# Changes to a nanobody modelled against a Companilactobacillus prebacteriocin

The starting design was a 113-residue nanobody that sat against a largely helical surface of its target, a prebacteriocin from Companilactobacillus.

Target sequence: MDEKSNNLIKSLGAVYNNQIIKNNAELKKVVAECARPLMGNNDDKVYFEVIAKLSHYIVNYYQTSREDVPEEIKAIYEQIQKDVPAKSVVGKRLRRQFKDDKLASIL

Starting design: EVQLVESGGGVVQPGGSLRLSCVASRIISSLDWMAWYRQTPGNQRDWLATIWSDDGTDYADSVKGRFTVSRDNAKNTVYLQMNSLRPEDTALYYCRDFSRDYWGQGTLVTVSS

A model of the two together, with the target as the first chain:
């Protein structure tokens, strides 16, 4: 398993264990579903696709609910920025996707 | 400090079977995201199997059909049933709690005649 996939799994685990998120069955399910493809992963395409799925759901959920975004969720995106340089091919694609999903609107 | 304890490792002949146990401390309130890994000297830990909160399971290709992960919440324990063991399955086997990133100390499995 590559290092960035392992780091993302750790960040998803922290979200899953968050007290507020423990009481949200749908969000728990989505977090777990995002983690499953990362097990043993070395494929950048899988890494990108998981983050795109997660980001789309998170933006939709928190824009609709108007709840404050937990620090564990913000930490996911901080970790991604550390693991994926902005100038890399994957980094440029992720930042385009985040802009298209309007991720900044909830962070 | 030790939150997960593996046991059940030992020496077994090729083609044999073993069942590993991973007992979680009471501090771990649920076994929602549990996995098994193994490690040979000089190498990274290799993921083998995961069991999820919905009892869903996933396996690495190297162990599919031979290994089965299961959970007993009443005993706060996760199991790895290993069948059709091969010499290349010789390793130190670890369990992992993903939500807290805890690891056990490992239990040694040796497959040799």
């Amino acid at each position: 398993m590559d290092e960035k996939s392992n780091n993302l799994i750790k960040s998803l685990g922290a979200v899953y264990n968050n007290q507020i998120i423990k009481n949200n069955a749908e969000l728990k399910k989505v977090v777990a579903e995002c983690a499953r493809p990362l097990m043993g992963n070395n494929d950048d395409k899988v890494y990108f696709e998981v983050i795109a799925k997660l980001s789309h759901y998170i933006v939709n959920y928190y824009q609709t609910s108007r709840e404050d975004v937990p620090e564990e969720i913000k930490a996911i995106y901080e970790q991604i920025q550390k693991d994926v340089p902005a100038k890399s091919v994957v980094g440029k694609r992720l930042r385009r996707q985040f802009k298209d999903d309007k991720l900044a609107s909830i962070l | 400090e030790v939150q997960l304890v593996e046991s059940g490792g030992g020496v077994v002949q090729p083609g044999g079977s073993l069942r590993l146990s991973c007992v979680a401390s009471r501090i771990i309130s649920s076994l929602d995201w549990m996995a098994w890994y193994r490690q040979t000297p000089g190498n990274q830990r290799d993921w083998l199997a995961t069991i999820w909160s919905d009892d869903g399971t996933d396996y690495a290709d190297s162990v599919k059909g031979r290994f089965t992960v299961s959970r007993d919440n009443a005993k706060n324990t996760v199991y790895l049933q290993m069948n059709s063991l091969r010499p290349e399955d010789t390793a130190l086997y670890y369990c992992r709690d993903f939500s807290r990133d805890y690891w056990g100390q490992g239990t040694l499995v040796t497959v040799s005649s």

All structures were computer models, and the effects on binding were predicted from them rather than measured. Numbering is sequential along each chain, with no antibody scheme, and target residues are always identified as such.

In CDR1, W33 lay against target L12, G13, Y16, V31, A32 and A35, while D32 hydrogen-bonded to target Y16. In CDR2, S53 bonded to the same tyrosine, W52 covered target A35, R36 and M39, and D58 formed a salt bridge with target R36. Framework W47 touched target M39. From CDR3, R96 hydrogen-bonded to target N6, F98 rested on target I9 and M39, D101 paired with target K10, and R100 sat near the like charge of target K22. This design was the first baseline, the running best from which each mutant was made.

## S53→N and R96→S

Both changes replaced hydrogen-bonding residues: S53 had bonded to target Y16, and R96 to target N6. The pair was expected to hurt binding, so the baseline stayed. The mutant could not be placed reliably. Serine probably lacked arginine's reach, although the larger amide at 53 could also have been responsible.

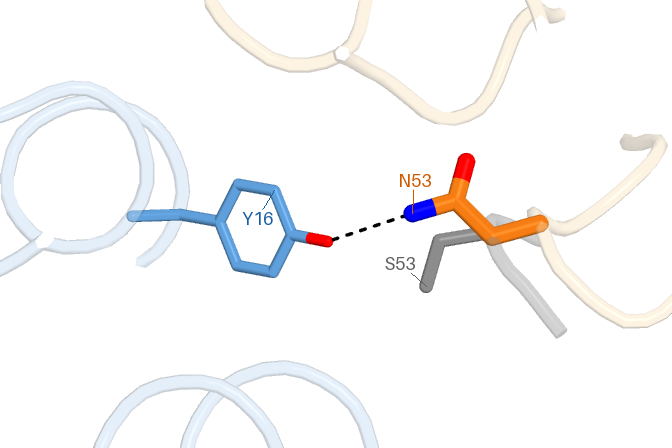
S53→N beside target Y16, with the old side chain gray, the new one orange and the target blue. Dashes in these pictures mark polar contacts in a single prediction; the text follows the consensus of the predictions, so the two can differ.

## D54→N, F98→Y and D101→H

D54 had only grazed target R36, whereas F98 lay against target I9 and M39, and D101 formed a salt bridge with target K10. These changes were expected to hurt greatly and were dropped. No dependable pose emerged. A hydroxyl in a nonpolar contact and the loss of a charge pair were both plausible costs.

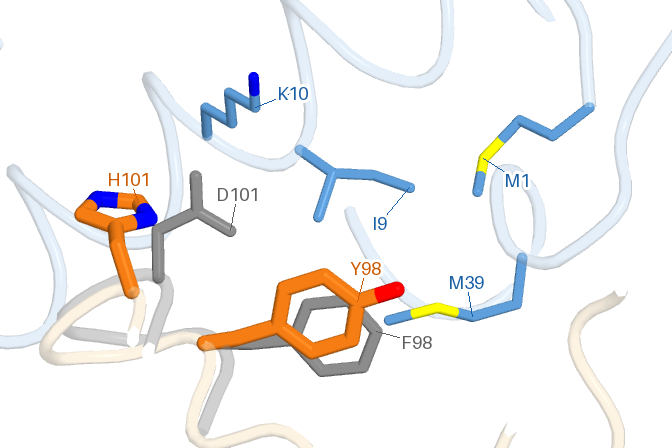
F98→Y and D101→H with target M1, I9, K10 and M39.

## R96→H and S99→Y

This mutant altered R96, the partner of target N6, and S99, which lightly brushed target G13, A14, Y16 and N17. The prediction was that it would hurt badly, and the baseline held. Its placement was uncertain, but histidine may have been too short for the hydrogen bond, or tyrosine too bulky beside the helix.

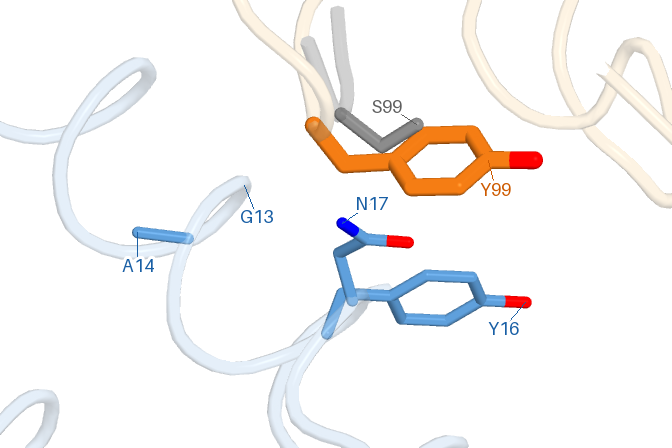
S99→Y near target G13, A14, Y16 and N17.

## D32→N, W33→R and S99→T

D32 had bonded to target Y16, W33 had covered the mostly nonpolar patch around target L12, V31 and A35, and S99 had made only glancing contact. Together the changes were expected to hurt severely, and none was kept. No trustworthy pose was found. Placing a charged arginine on that patch was a likely penalty, though it was not tested alone.

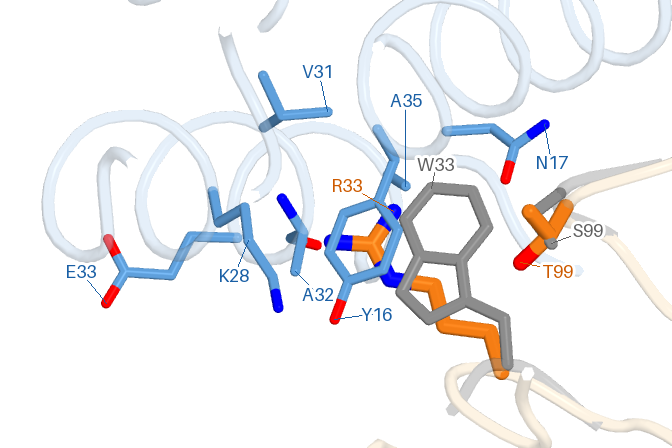
W33→R and S99→T laid onto the baseline's pose, near target Y16, N17, V31, A32 and A35.

## W33→Y, T50→A and T57→H

Tyrosine replaced W33 on its broad nonpolar patch. The other changes removed T50 and T57, which scarcely reached target M39 and R36, respectively. This combination was expected to help, and it became the baseline.

The nanobody shifted. Y33 lay against target I9, G13 and M39, A50 touched target M39, and H57 had no stable partner. The framework became more involved: Y37 hydrogen-bonded to the backbone of target M39, Q44 met target N41, and W47 reached target R36. Meanwhile D32 no longer rested on target Y16, nor W52 on target R36 and M39. The gain may have come from this reseating as a whole, and no single change could be credited.

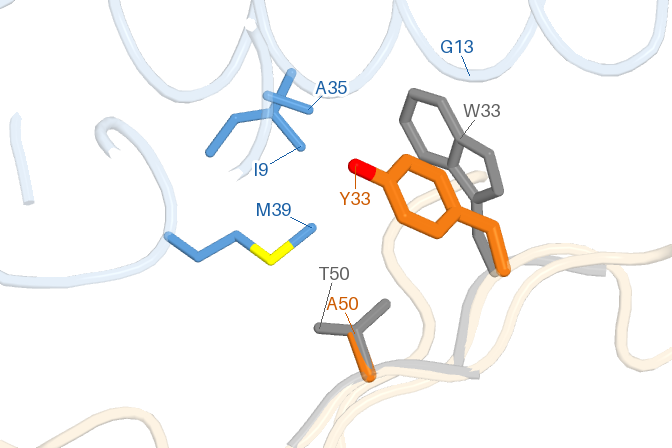
W33→Y and T50→A with target I9, G13, A35 and M39, the old binder laid onto the new pose.

## D32→S and Y33→T

In the shifted pose, D32 only skimmed target N17, while Y33 contacted target I9, G13 and M39. Shrinking both was expected to hurt a great deal, so the baseline was retained. The mutant had no reliable placement. A short, branched, polar threonine may have suited the surface under the ring poorly.

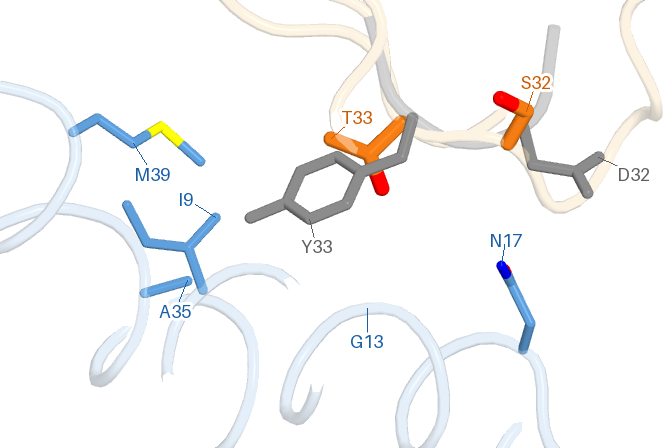
Y33→T and D32→S laid onto the baseline's pose, with target I9, G13, N17, A35 and M39.

## Y33→Q, F98→K and D101→E

Y33 and F98 had shared the nonpolar side chains of target I9 and M39, and D101 had just reached target N6. The changes were expected to hurt heavily and were discarded. Although no clear pose resulted, exchanging both rings for an amide and a charge plausibly left that surface without a compatible partner.

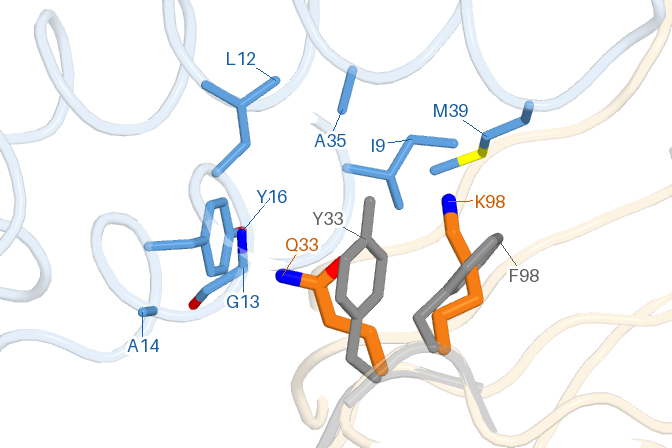
Y33→Q and F98→K laid onto the baseline's pose, near target I9, L12, G13, A35 and M39.

## A50→T and S99→D

A50, in contact with target M39, reverted to threonine, and S99, at the fringe of target K10, became aspartate. The pair was expected to help greatly and was carried forward.

T50 kept the contact with target M39, the backbone of D99 hydrogen-bonded to target K10, and Y33 gained a hydrogen bond to the backbone of target I9. Threonine may have filled the space beside the methionine better, and a negative charge may have suited the nearby lysine, although no salt bridge appeared. The two effects could not be separated.

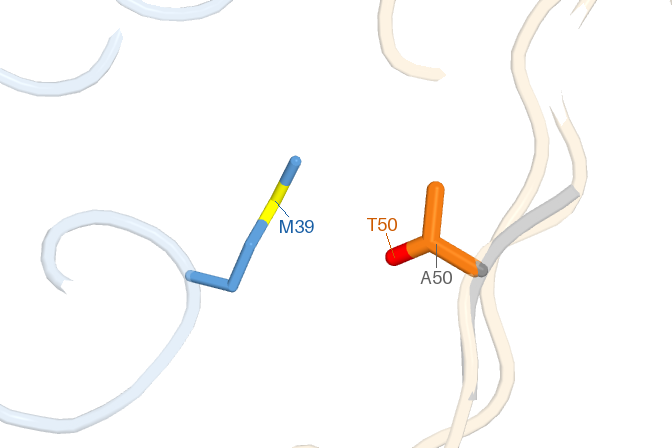
A50→T beside target M39.

## G56→F and H57→T

G56 had made only faint contact with target Y16, and H57, restored here to threonine, had no consistent partner. These changes were expected to help, making this mutant the baseline. F56 settled against target A32, while T57 still made no lasting contact. The ring probably buried extra nonpolar surface, since alanine's small side chain allows a close approach, but an indirect contribution from T57 remained possible.

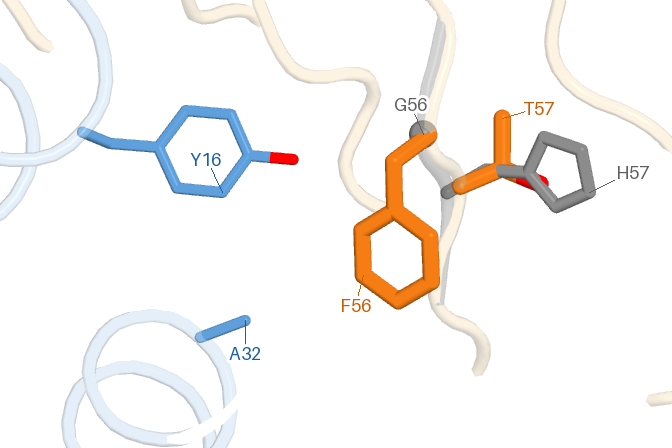
G56→F and H57→T with target Y16 and A32.

## R96→N and F98→W

R96 still bonded to target N6, and F98 still lay on target I9 and M39. Replacing them was expected to hurt substantially, and the baseline stood. N96 found no stable partner. W98 kept the old contacts and added target M1, but Y33 and Y37 both lost their packing against target M39. The larger ring may have disturbed its neighbours, compounding the lost hydrogen bond.

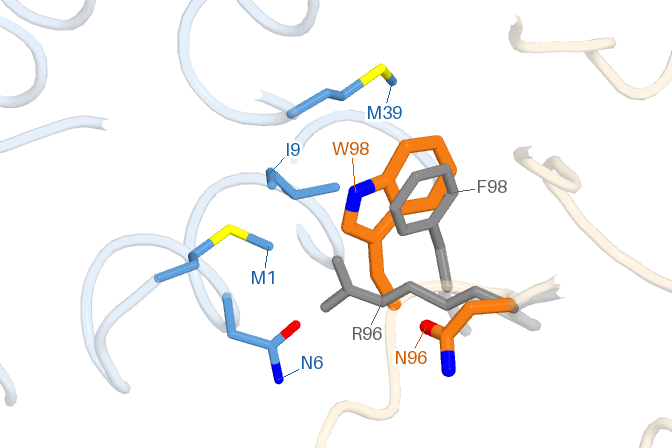
F98→W and R96→N with target M1, N6, I9 and M39.

## Y33→N and D54→F

Y33 had bonded to the backbone of target I9 and covered target I9, G13 and M39. By now D54 leaned on and hydrogen-bonded to target Y16, and formed a salt bridge with target K28. The mutant was expected to hurt binding sharply and was set aside.

N33 bonded to target N17 and the backbone of target G13, and F54 touched target K22. Elsewhere, Y37 reached target M1 and D99 bonded to target N17. The new contacts apparently did not repay the lost packing and charge pair, perhaps because exposed hydrogen bonds must compete with water.

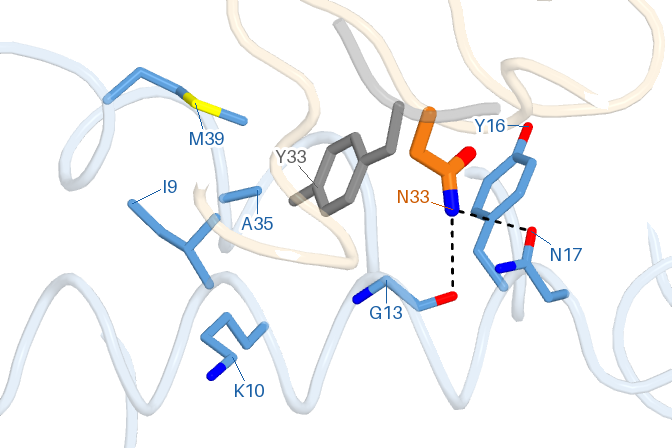
Y33→N among target I9, G13, Y16, N17 and M39.

## Y33→K, W52→Y and D99→S

Y33 had occupied the patch at target I9 and M39, W52 had spanned target Y16, A32 and A35, and D99 now only brushed target K10. Expected to hurt greatly, the changes were not adopted. The pose was unresolved. A charge on the nonpolar patch and a smaller ring at 52 were both possible causes.

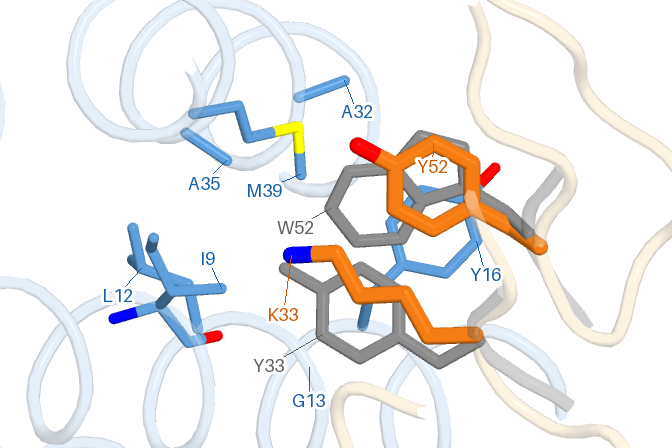
W52→Y and Y33→K laid onto the baseline's pose, near target I9, G13, Y16, A32, A35 and M39.

## D54→E and R96→Y

D54, the partner of target Y16 and K28, was lengthened by one carbon, and R96, the partner of target N6, became aromatic. This was expected to hurt badly, leaving the baseline in place. No convincing pose was obtained. Glutamate preserved the charge, so altered geometry at 54 or the loss of arginine at 96 seemed the likelier explanation.

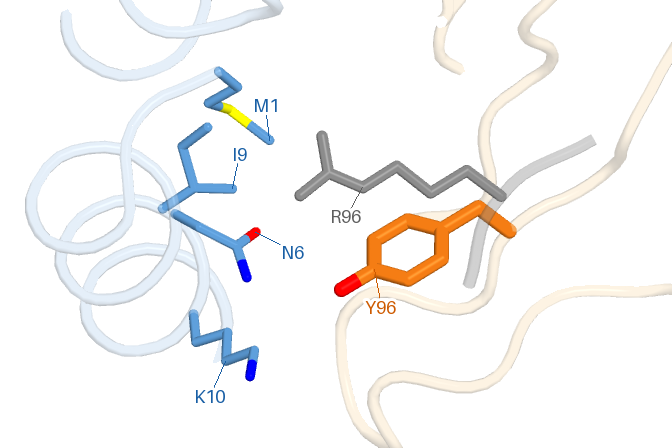
R96→Y near target M1, N6, I9 and K10.

## S53→D and D54→N

S53 had hydrogen-bonded to target N17, and D54 had engaged target Y16 and K28. The changes, which moved the negative charge back one position, were expected to hurt severely and were rejected. The new contacts could not be read with confidence. Neutral asparagine cannot form a salt bridge, and the relocated acid was presumably no substitute.

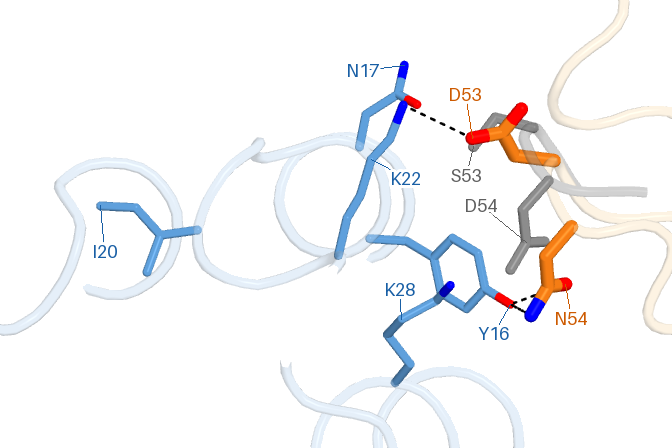
S53→D and D54→N with target Y16, N17, I20, K22 and K28.

## Y33→S and F98→W

Of the two rings sharing target I9 and M39, Y33 was removed and F98 enlarged. The result was expected to hurt considerably, and the baseline remained. S33 made no lasting contact, W98 stayed on target I9 and M39, and D101 came against target K10. Both mutants containing W98 had fared poorly, suggesting that extra bulk there was unhelpful, though neither isolated it.

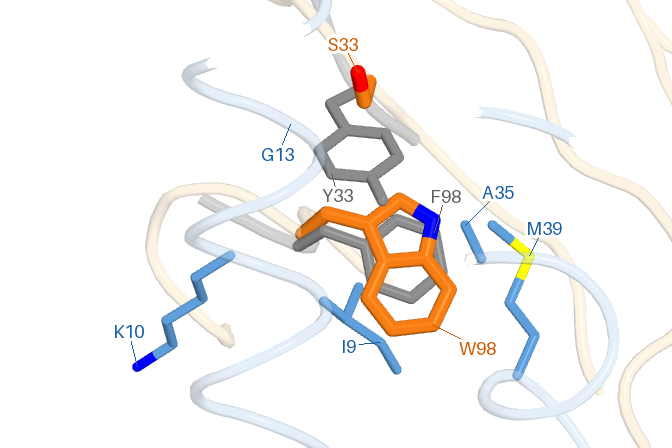
F98→W and Y33→S with target I9, K10, G13, A35 and M39.

## Y33→G and T50→S

Glycine replaced Y33, which had contacted target I9, G13 and M39, and serine replaced T50 beside target M39. The pair was expected to make little difference, so the baseline was kept.

G33 had no stable contact and S50 scarcely reached target M39, while Q44 and D99 gained hydrogen bonds to target N41 and N17, respectively. These may have compensated in part, but the contacts did not really explain why losing the ring cost so little here.

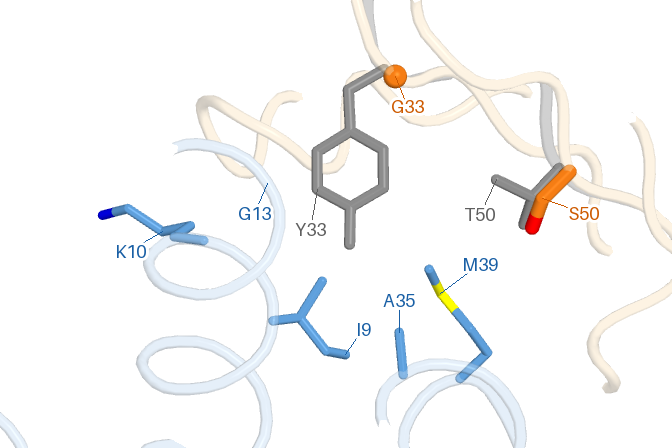
Y33→G and T50→S with target I9, K10, G13, A35 and M39.

## T50→Y, W52→F and R96→T

T50 had touched target M39, W52 had covered target Y16, A32 and A35, and R96 had bonded to target N6. The combination was expected to hurt greatly and went no further.

Y50 lay against target R36 and M39 and bonded to the backbone of target A32. However, F52 did not retain target A35, T96 had no regular partner, and Y33 left target I9 and M39 for target N17 and a bond to the backbone of target G13. The bulky Y50 may have displaced Y33, adding to the losses at 52 and 96.

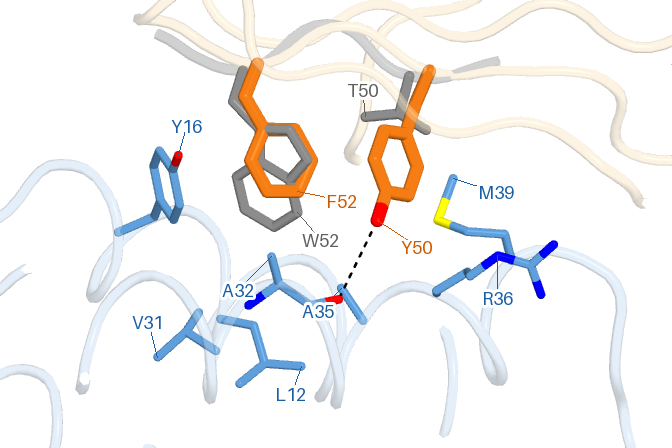
W52→F and T50→Y among target Y16, A32, A35, R36 and M39.

## Y33→F and D101→S

Y33 lost the hydroxyl available for its bond to the backbone of target I9, and D101, marginally in contact with target N6, lost its charge. The mutant was expected neither to help nor to hurt appreciably, and the baseline stayed. F33 still covered target I9, G13 and M39, S101 hydrogen-bonded to target N6, and F56 came away from target A32. The hydroxyl appeared dispensable, unless the new bond masked its loss.

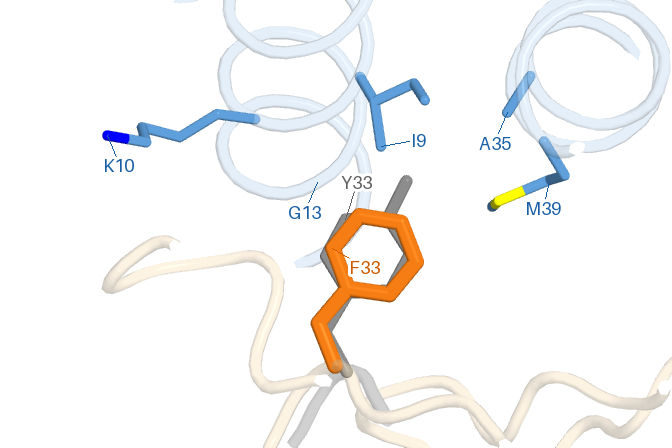
Y33→F with target I9, K10, G13, A35 and M39.

## S53→D, F56→P and R96→Q

S53 and R96 had bonded to target N17 and N6, respectively, and F56 had rested on target A32. These changes were expected to hurt markedly and were not retained. No credible pose emerged. Proline may have distorted CDR2, an acid beside D54 may have caused repulsion, or glutamine may have fallen short of target N6.

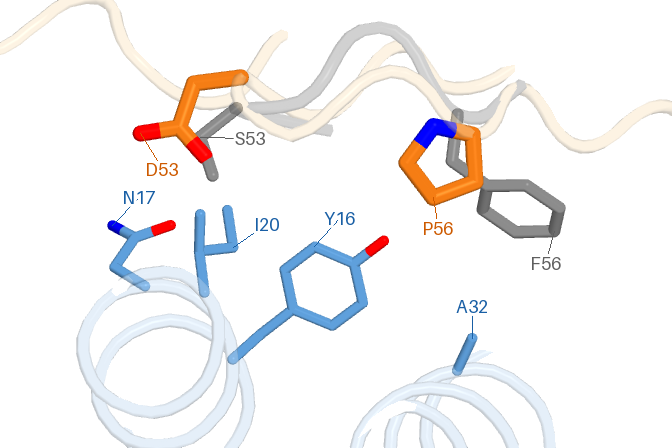
S53→D and F56→P laid onto the baseline's pose, with target Y16, N17, I20 and A32.

## The final design: W33→Y, G56→F and S99→D

The best design overall was the baseline established by G56→F and H57→T.

Final sequence: EVQLVESGGGVVQPGGSLRLSCVASRIISSLDYMAWYRQTPGNQRDWLATIWSDDFTDYADSVKGRFTVSRDNAKNTVYLQMNSLRPEDTALYYCRDFDRDYWGQGTLVTVSS

Because positions 50 and 57 had returned to threonine, it differed from the start only by W33→Y, G56→F and S99→D. Together these were expected to help binding greatly, and the interface was modelled with confidence.

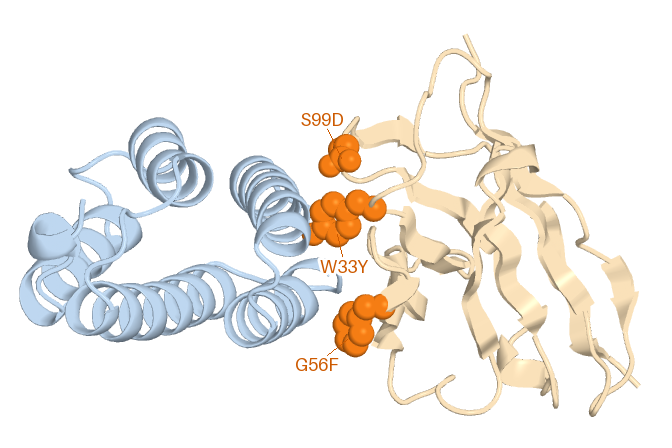
The final complex, with the target pale blue, the binder pale orange and the side chains changed from the start as orange spheres.

## What this target wanted from a binder

The predictions favored nonpolar cover for target I9 and M39. Y33 and F98 touched both, while Y37, W47 and T50 completed the surroundings of the methionine, making the framework a real part of the interface. The best results had phenylalanine at 98 and a small residue at 50. Position 33 accepted tyrosine, phenylalanine and, in one combination, glycine, so a ring was not essential there. A neighbouring patch favored aromatic side chains, with W52 over target Y16, A32 and A35, and F56 on target A32.

Around this core, the models favored well-placed polar partners: aspartate at 54 for target Y16 and K28, serine at 53 for target N17, and arginine at 96 for target N6. Aspartate at 99 accompanied a large gain, although its contact with target K10 ended up slight. D58 and D61 formed salt bridges with target R36, which also bonded to the backbone of Y59 and lay near the like charge of K64. Those binder positions were never varied.

The predictions argued against charged or nonaromatic polar side chains at 33, extra bulk at 50 or 98, and replacing W52, S53, D54, R96 or F98. Every such mutant fell behind its baseline, though each carried several changes, so the warnings were strongest where the pattern recurred, as at 33 and 96. New contacts gained at the expense of several established ones were usually predicted to be a poor trade.